Q: The target is a bacterial DUF1330 domain-containing protein.

Target sequence: MTIKVIGLIQLNDLEAFEEYRSQVGDTVSLYQGKILSRGSFNTFLWNELKCDSFSAFVELEFPDLEHSESWANSPEYQNLLAIRSKAMKLTLFSVSV

Starting antibody Fv, numbered sequentially along each chain: VH: QVQLVQSGAEVKKPGASVKVSCKAFGYTFNIPTIHWVRQAPGQGLEWVGWINLLTGNTNYAQKFQGRVTMTRDTSISTAYMELSRLRSDDTAVYYCARGRIGSVAFAIWGQGTMVTVSS VL: DIQMTQSPSSVSASVGDRVTIACRASESIMFYLNWYQQRPGKAPQLLIYAAKLLQSGVPSRFSGSGSGTDFTLTINSLQPEDFATYYCQQDFNENLTFGGGTKLEIK

Predicted starting complex, target first:
């Protein structure tokens, strides 16, 4: 079972985001993940879950849940949390496919 | 002080292969991806692909799939690009380039390696 | 692949002029657009990244704007060293592409 990790991004600071993104891809790769896609928010067709607004999304893929959790808790990724917090508000969640 | 230094000019016949090197100086592994970009005489820039010096992972532009191979030697911080089955329209300057902390855009470029393919 | 189209392919201008160069992507690339300057016989140099952020050391007469599919590089008060070729490039996905270039020539 592969794991998708979905990020919903409310972008706050473009320069901080570029600093984060210049480094995050390598952390994902170290834990056997890939960045599959990204995009911009268009509109809610429905919003019954009352999701807050966001401006962008990212889709990652990992071989299994253990790899995704190891990445999220990794020293490599954790070292980026300060710049990430400056750059954006982020919801990350995983799903099985 | 980050630098990328490339190997010297090459002259090859059609059908041969060429291997260009790009050595990274004065920088940490924090941004380990090296891109290759070529430019035919009088023409624009064309992305060839990238290699990650830490993992060895690669991604090639579709035009070069099957003809390009990128490798690395982490002990000397060097990326290599090998292009096979050369044609005259592969004549170009081949650049290596990379980003920096703060931007994935190509802030740092090698000096370029002229590869001439002629019979 | 995402196609990047630059216009014009060349422009003649005088020192002191204001010049704009356009770049259009075949699909939305959000703000993932970079601009490079290349002087004859030299490697390209980064000017602008993320559509509008100025690379360190680049004069403030350079600016970038746009998002989505339509982008502009503006050079205010041209200097002699600005006569060069300019390229846009997207890094939205893993398959990077450059625009065809815009040559800026002295009038």
């Amino acid at each position: 079972m592969t794991i998708k990790v979905i990020g919903l991004i409310q972008l706050n600071d473009l320069e901080a985001f570029e600093e984060y993104r210049s480094q995050v891809g390598d952390t994902v790769s170290l834990y056997q993940g890939k960045i599959l896609s990204r995009g911009s928010f268009n509109t809610f067709l429905w919003n019954e879950l009352k999701c807050d607004s966001f401006s962008a999304f990212v889709e990652l893929e990992f071989p299994d849940l253990e790899h995704s959790e190891s990445w999220a808790n990794s020293p490599e990724y954790q070292n980026l949390l300060a710049i990430r917090s400056k750059a954006m508000k982020l919801t990350l969640f995983s799903v099985s496919v | 002080q980050v630098q990328l230094v490339q190997s010297g000019a090459e002259v090859k016949k059609p059908g041969a292969s060429v291997k260009v090197s790009c050595k990274a100086f004065g920088y940490t592994f924090n941004i380990p991806t090296i891109h290759w970009v070529r430019q035919a005489p009088g023409q624009g820039l064309e992305w060839v692909g990238w290699i990650n010096l830490l993992t060895g992972n690669t991604n090639y532009a579709q035009k070069f799939q099957g003809r390009v191979t990128m490798t690395r030697d982490t002990s000397i911080s060097t990326a290599y690009m090998e292009l096979s089955r050369l044609r005259s329209d592969d004549t170009a300057v081949y650049y290596c380039a990379r980003g920096r902390i703060g931007s994935v855009a190509f802030a740092i470029w090698g000096q370029g390696t002229m590869v001439t393919v002629s019979s | 692949d995402i196609q990047m189209t630059q216009s014009p392919s060349s422009v003649s201008a005088s020192v002191g002029d204001r010049v704009t160069i356009a770049c259009r992507a075949s699909e939305s690339i959000m703000f993932y657009l970079n601009w490079y300057q290349q002087r004859p016989g030299k490697a390209p140099q980064l000017l602008i990244y993320a559509a509008k952020l100025l690379q360190s050391g680049v004069p403030s007469r350079f600016s970038g704007s746009g998002s989505g599919t339509d982008f502009t590089l503006t050079i205010n008060s041209l200097q002699p060293e600005d006569f060069a070729t300019y390229y846009c490039q997207q890094d939205f996905n893993e398959n990077l592409t450059f625009g065809g270039g815009t040559k800026l020539e002295i009038k």

A: All structures and binding effects described here are predictions, not measurements.

Q: What does light-chain F92V do?

A: It ranks worse than the start. In CDR-L3, Phe92 rests against target Arg38 and makes a backbone hydrogen bond with it. The smaller valine hardly reaches that arginine, and the bond disappears.

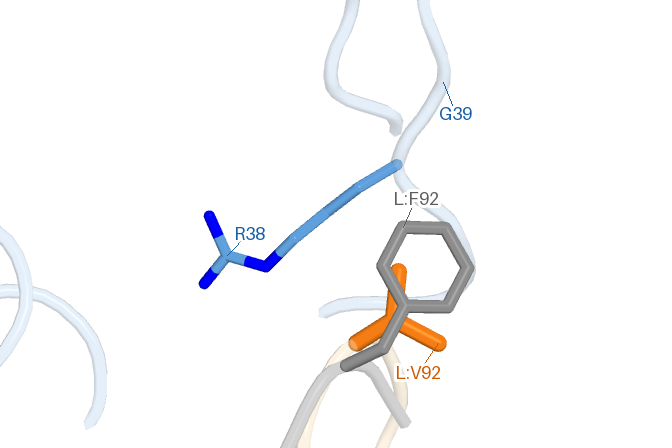
Light-chain F92V beside target Arg38 and Gly39, with the old side chain gray, the new one orange and target residues blue. Here and below, any dashes link polar atoms that lie close in one sampled model; the discussion ignores those that don't recur across predictions.

Q: What about light-chain A50R?

A: The calculation strongly disfavors it. Ala50 in CDR-L2 lies against target Leu14 and Glu18. The variant cannot be placed reliably, but arginine is probably too bulky here, despite the nearby negative charge.

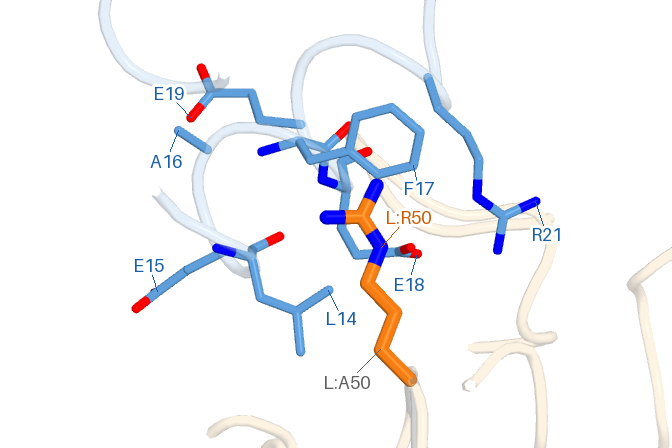
Light-chain A50R, laid onto the earlier pose, near target Leu14 and Glu18.

Q: And light-chain M30F?

A: It ranks far worse. Met30 in CDR-L1 covers target Gly39 and Ser40 on a strand. No dependable complex emerges; a rigid ring may fit this surface less readily than flexible methionine.

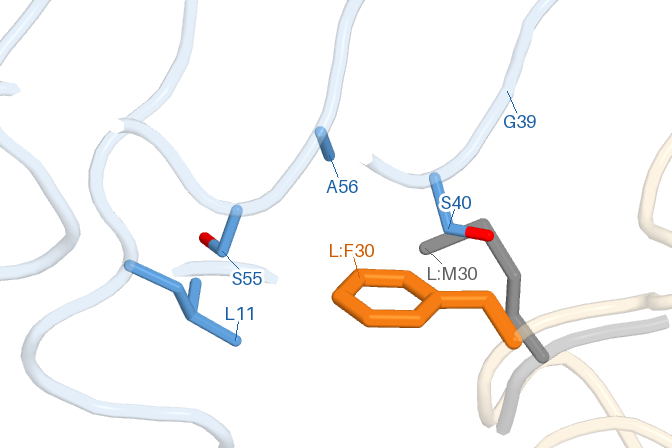
Light-chain M30F near target Gly39 and Ser40.

Q: How does heavy-chain P32N fare?

A: It is predicted to bind more tightly and becomes the parent, the design on which changes are built. Pro32 in CDR-H1 simply leans on target Asp26. Asparagine keeps that contact and adds side-chain and backbone hydrogen bonds, plausibly because it has donors that proline lacks. Elsewhere, heavy-chain Asn30 and Leu54 gain contact with target Gln23 and Leu30 respectively, and light-chain Tyr32 hydrogen-bonds to target Arg38.

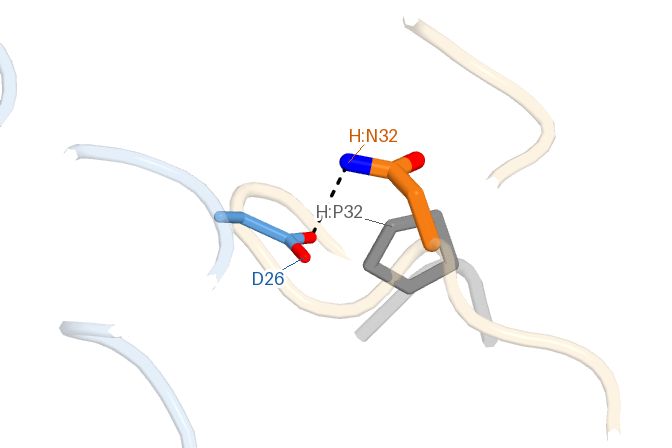
Heavy-chain P32N beside target Asp26.

Q: What happens with heavy-chain V104P?

A: It underperforms the parent in silico. Val104 in CDR-H3 contacts target Arg21 and Ser22. Proline keeps both and adds target Glu18, so the contacts do not explain the decline.

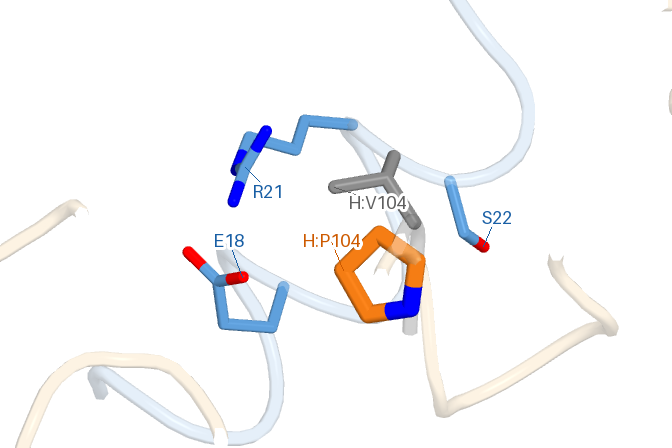
Heavy-chain V104P with target Glu18, Arg21 and Ser22.

Q: And heavy-chain N32I with light-chain Y32N/Y49F?

A: Together they are predicted to be very damaging, leaving no trustworthy pose. Isoleucine cannot make heavy-chain Asn32's side-chain bond to target Asp26. Light-chain Tyr32 loses the ring that meets target Phe17, Arg21 and Arg38, while framework Tyr49, beside target Glu18, loses its hydroxyl. The blame cannot be apportioned.

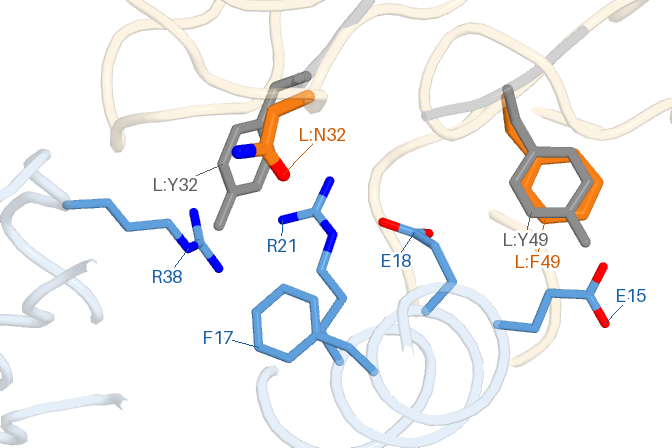
Light-chain Y32N/Y49F near target Phe17, Glu18, Arg21 and Arg38.

Q: What of heavy-chain L54K with light-chain Q55H?

A: The pair is predicted to be tolerated, ranking about level, and the parent stays. In CDR-H2, lysine contacts target Leu30 as leucine does, presumably through its hydrocarbon stem. Neither residue at light-chain position 55 steadily touches the target.

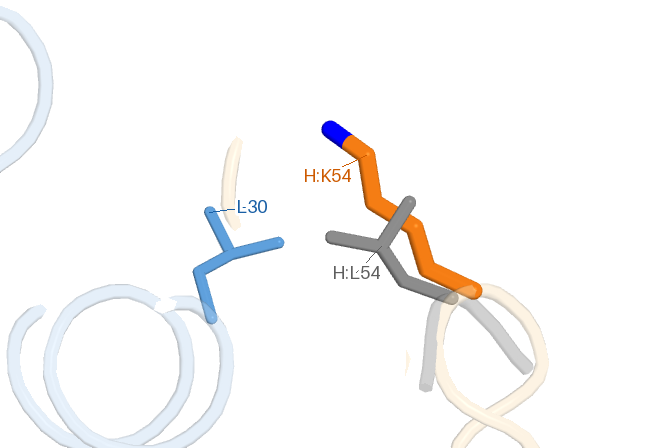
Heavy-chain L54K beside target Leu30.

Q: How about heavy-chain N30T/V104P?

A: It ranks far worse. Thr30 gives up Asn30's contact with target Gln23 and only grazes Asp26. Pro104 scarcely reaches target Arg21, and heavy-chain Gly102 loses its backbone hydrogen bond to target Ser22. Both loops appear to loosen.

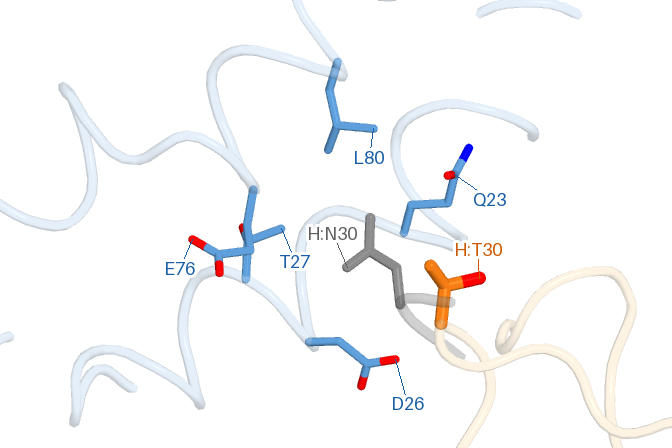
Heavy-chain N30T near target Gln23, Asp26 and Thr27.

Q: What comes of heavy-chain R100L with light-chain F31Y/L53K?

A: This design is strongly disfavored by the calculation, and its placement is uncertain. In the parent, heavy-chain Arg100 only brushes target Ser22. Light-chain Phe31 nestles among target Leu11, Leu14 and Phe17, and light-chain Leu53 meets target Leu14 and Glu15. Adding a hydroxyl and a charge around that hydrophobic patch may be costly, though no change is isolated.

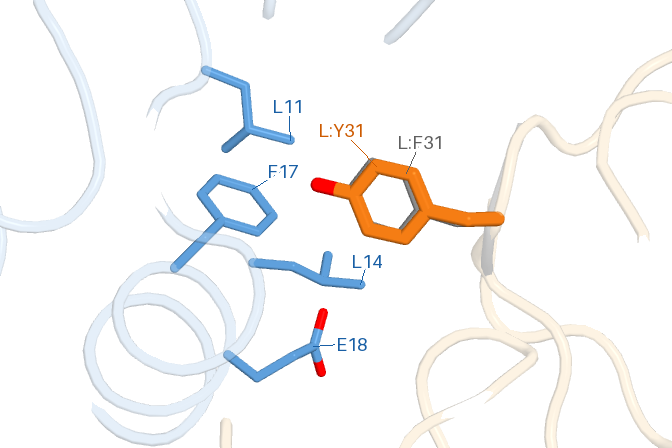
Light-chain F31Y, laid onto the parent's pose, near target Leu11, Leu14 and Phe17.

Q: And heavy-chain N30T/N32P?

A: It is predicted to bind more weakly. Restoring proline keeps contact with target Asp26 but removes that position's hydrogen bonds, while Thr30 makes only glancing contact with target Gln23 and Asp26.

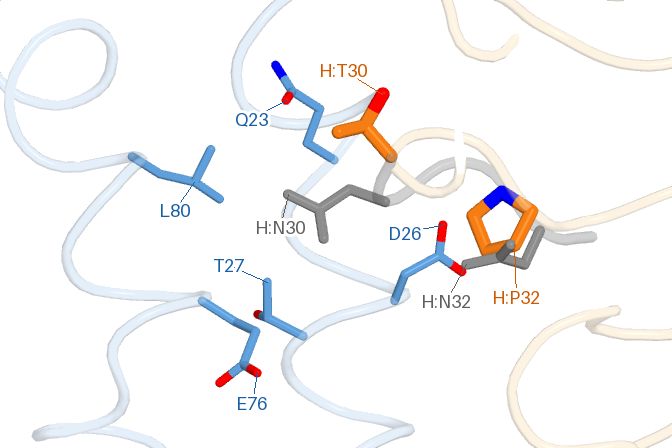
Heavy-chain N30T/N32P near target Gln23 and Asp26.

Q: What does heavy-chain T33D do?

A: It ranks worse. Thr33 in CDR-H1 sits just within reach of target Asp26. Aspartate puts a negative charge beside another, so repulsion is the likely cause.

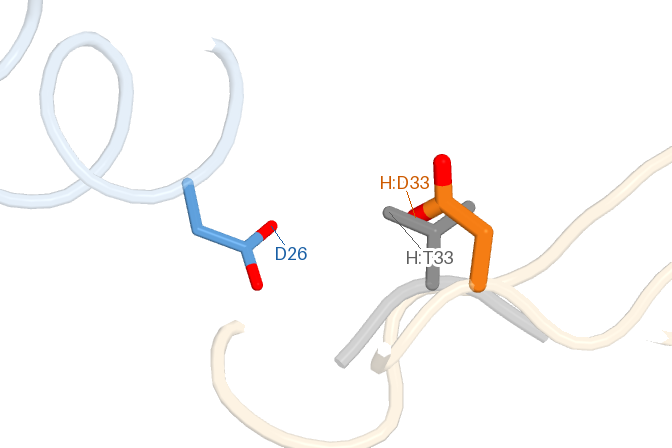
Heavy-chain T33D beside target Asp26.

Q: How does heavy-chain V104S with light-chain M30T compare?

A: It underperforms badly in silico, with no reliable complex. Heavy-chain Val104 lies against target Arg21 and Ser22, and light-chain Met30 against target Gly39 and Ser40. Smaller, polar replacements may cover these surfaces poorly, but either change could be responsible.

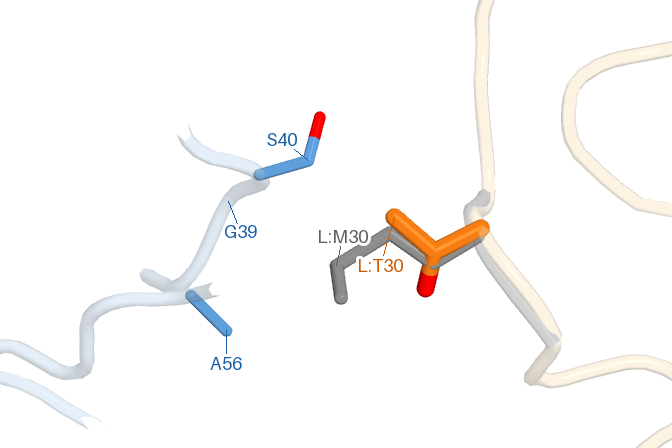
Light-chain M30T, laid onto the parent's pose, near target Gly39, Ser40 and Ala56.

Q: And heavy-chain N30K with light-chain D91F?

A: Predicted binding is far weaker, and the pose is unresolved. Phenylalanine cannot keep the salt bridge from Asp91 in CDR-L3 to target Arg21. That is a plausible cause, although lysine may also disturb heavy-chain Asn30's contact with target Gln23.

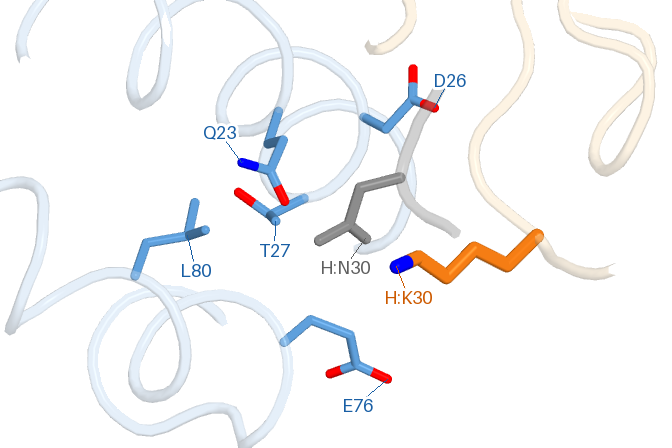
Heavy-chain N30K, laid onto the parent's pose, near target Gln23 and Asp26.

Q: What about heavy-chain R100T with light-chain K52I/Q55H?

A: This combination is predicted to be advantageous and becomes the parent. In CDR-H3, Thr100 makes a backbone hydrogen bond to target Ser22, which arginine only skims. Heavy-chain Ile101 gains such a bond as Gly102 loses its own, and heavy-chain Ser103 bonds to target Glu18, suggesting that the loop resettles. Light-chain Ile52 keeps lysine's contact with target Leu14 and may suit that nonpolar residue better, while His55 has no steady contact. No single change can take the credit.

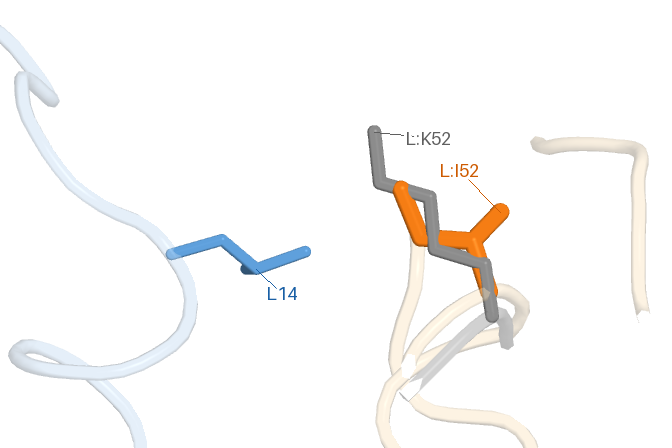
Light-chain K52I beside target Leu14.

Q: What does heavy-chain N30T/N32P do on this parent?

A: Again it ranks worse. Thr30 keeps the contact with target Gln23 this time, but Pro32 still forfeits the hydrogen bonds to target Asp26, which supports their importance. Heavy-chain Leu54 also parts from target Leu30, and light-chain Tyr32 from target Phe17, although heavy-chain Ile101 gains target Glu19.

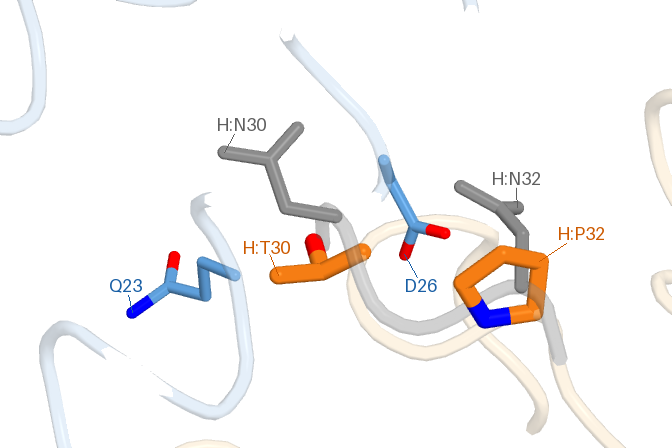
Heavy-chain N30T/N32P beside target Gln23 and Asp26.

Q: And heavy-chain T55V/V104P?

A: It outperforms the parent in silico and replaces it. Both positions keep their target partners: Ser29 and Leu30 for Val55 in CDR-H2, Arg21 and Ser22 for Pro104. The gains lie elsewhere in the heavy chain. Ile31 meets target Gln23, Asn57 hydrogen-bonds to target Ser29, and Gly102 bonds backbone to backbone with target Glu19. Since V104P alone is disfavored on an earlier parent, either valine's nonpolar fit outweighs a cost or proline suits the altered CDR-H3.

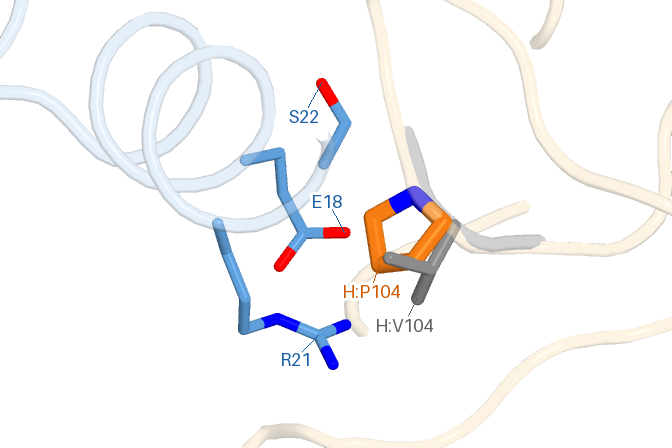
Heavy-chain V104P beside target Glu18, Arg21 and Ser22.

Q: What happens with heavy-chain F29S?

A: It ranks about the same and is not kept. Phe29 in CDR-H1 only brushes target Gln23 and Asn79, and serine is similarly marginal at target Asp26. Heavy-chain Asn30 gains a hydrogen bond to target Gln23 as its neighbor Ile31 loses contact there, perhaps an even trade.

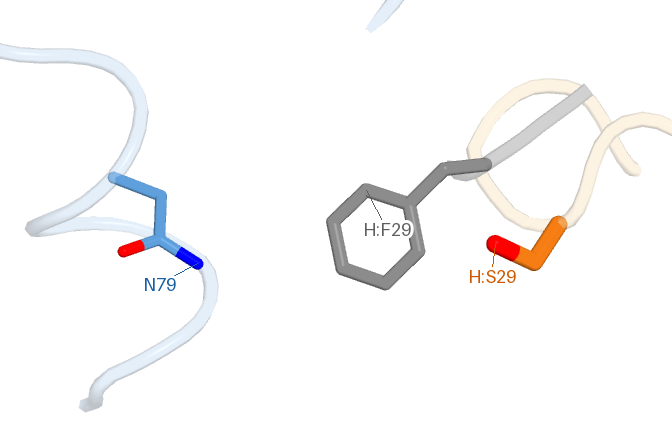
Heavy-chain F29S near target Asn79.

Q: Which design ranks best overall?

A: The one with heavy-chain P32N/T55V/R100T/V104P and light-chain K52I/Q55H. It ranks far better than the start, and its interface is predicted with confidence.

Final sequence: VH: QVQLVQSGAEVKKPGASVKVSCKAFGYTFNINTIHWVRQAPGQGLEWVGWINLLVGNTNYAQKFQGRVTMTRDTSISTAYMELSRLRSDDTAVYYCARGTIGSPAFAIWGQGTMVTVSS VL: DIQMTQSPSSVSASVGDRVTIACRASESIMFYLNWYQQRPGKAPQLLIYAAILLHSGVPSRFSGSGSGTDFTLTINSLQPEDFATYYCQQDFNENLTFGGGTKLEIK

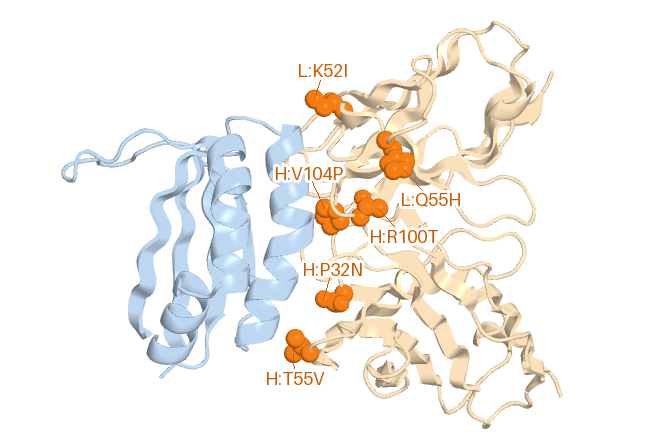
The whole final complex, with the target pale blue, the binder pale orange and side chains that differ from the start as orange spheres.

Q: What does this target want from a binder?

A: On the heavy chain, the predictions favor hydrogen bonding along the target's helical surface. Asparagines at positions 32 and 52 engage target Asp26, with P32N the only gain traced to a single change. CDR-H3 bonds to target Glu18, Glu19 and Ser22, largely through backbone, while nonpolar Leu54 and Val55 cover target Leu30.

On the light chain, they favor hydrophobic residues at 31, 52 and 53 around target Leu14, a small one at 50, and methionine at 30. Aromatics at 32 and 92 meet target Arg38, and Asp91 pairs with target Arg21. Of these, only positions 30, 50 and 92 are changed in isolation.

The calculations argue against negative charge beside target Asp26, proline at heavy-chain 32, arginine at light-chain 50, phenylalanine at light-chain 30, and shrinking light-chain Phe92 to valine. Heavy-chain 29 and 54 appear more forgiving, while proline at heavy-chain 104 needs judging alongside the changes that accompany it.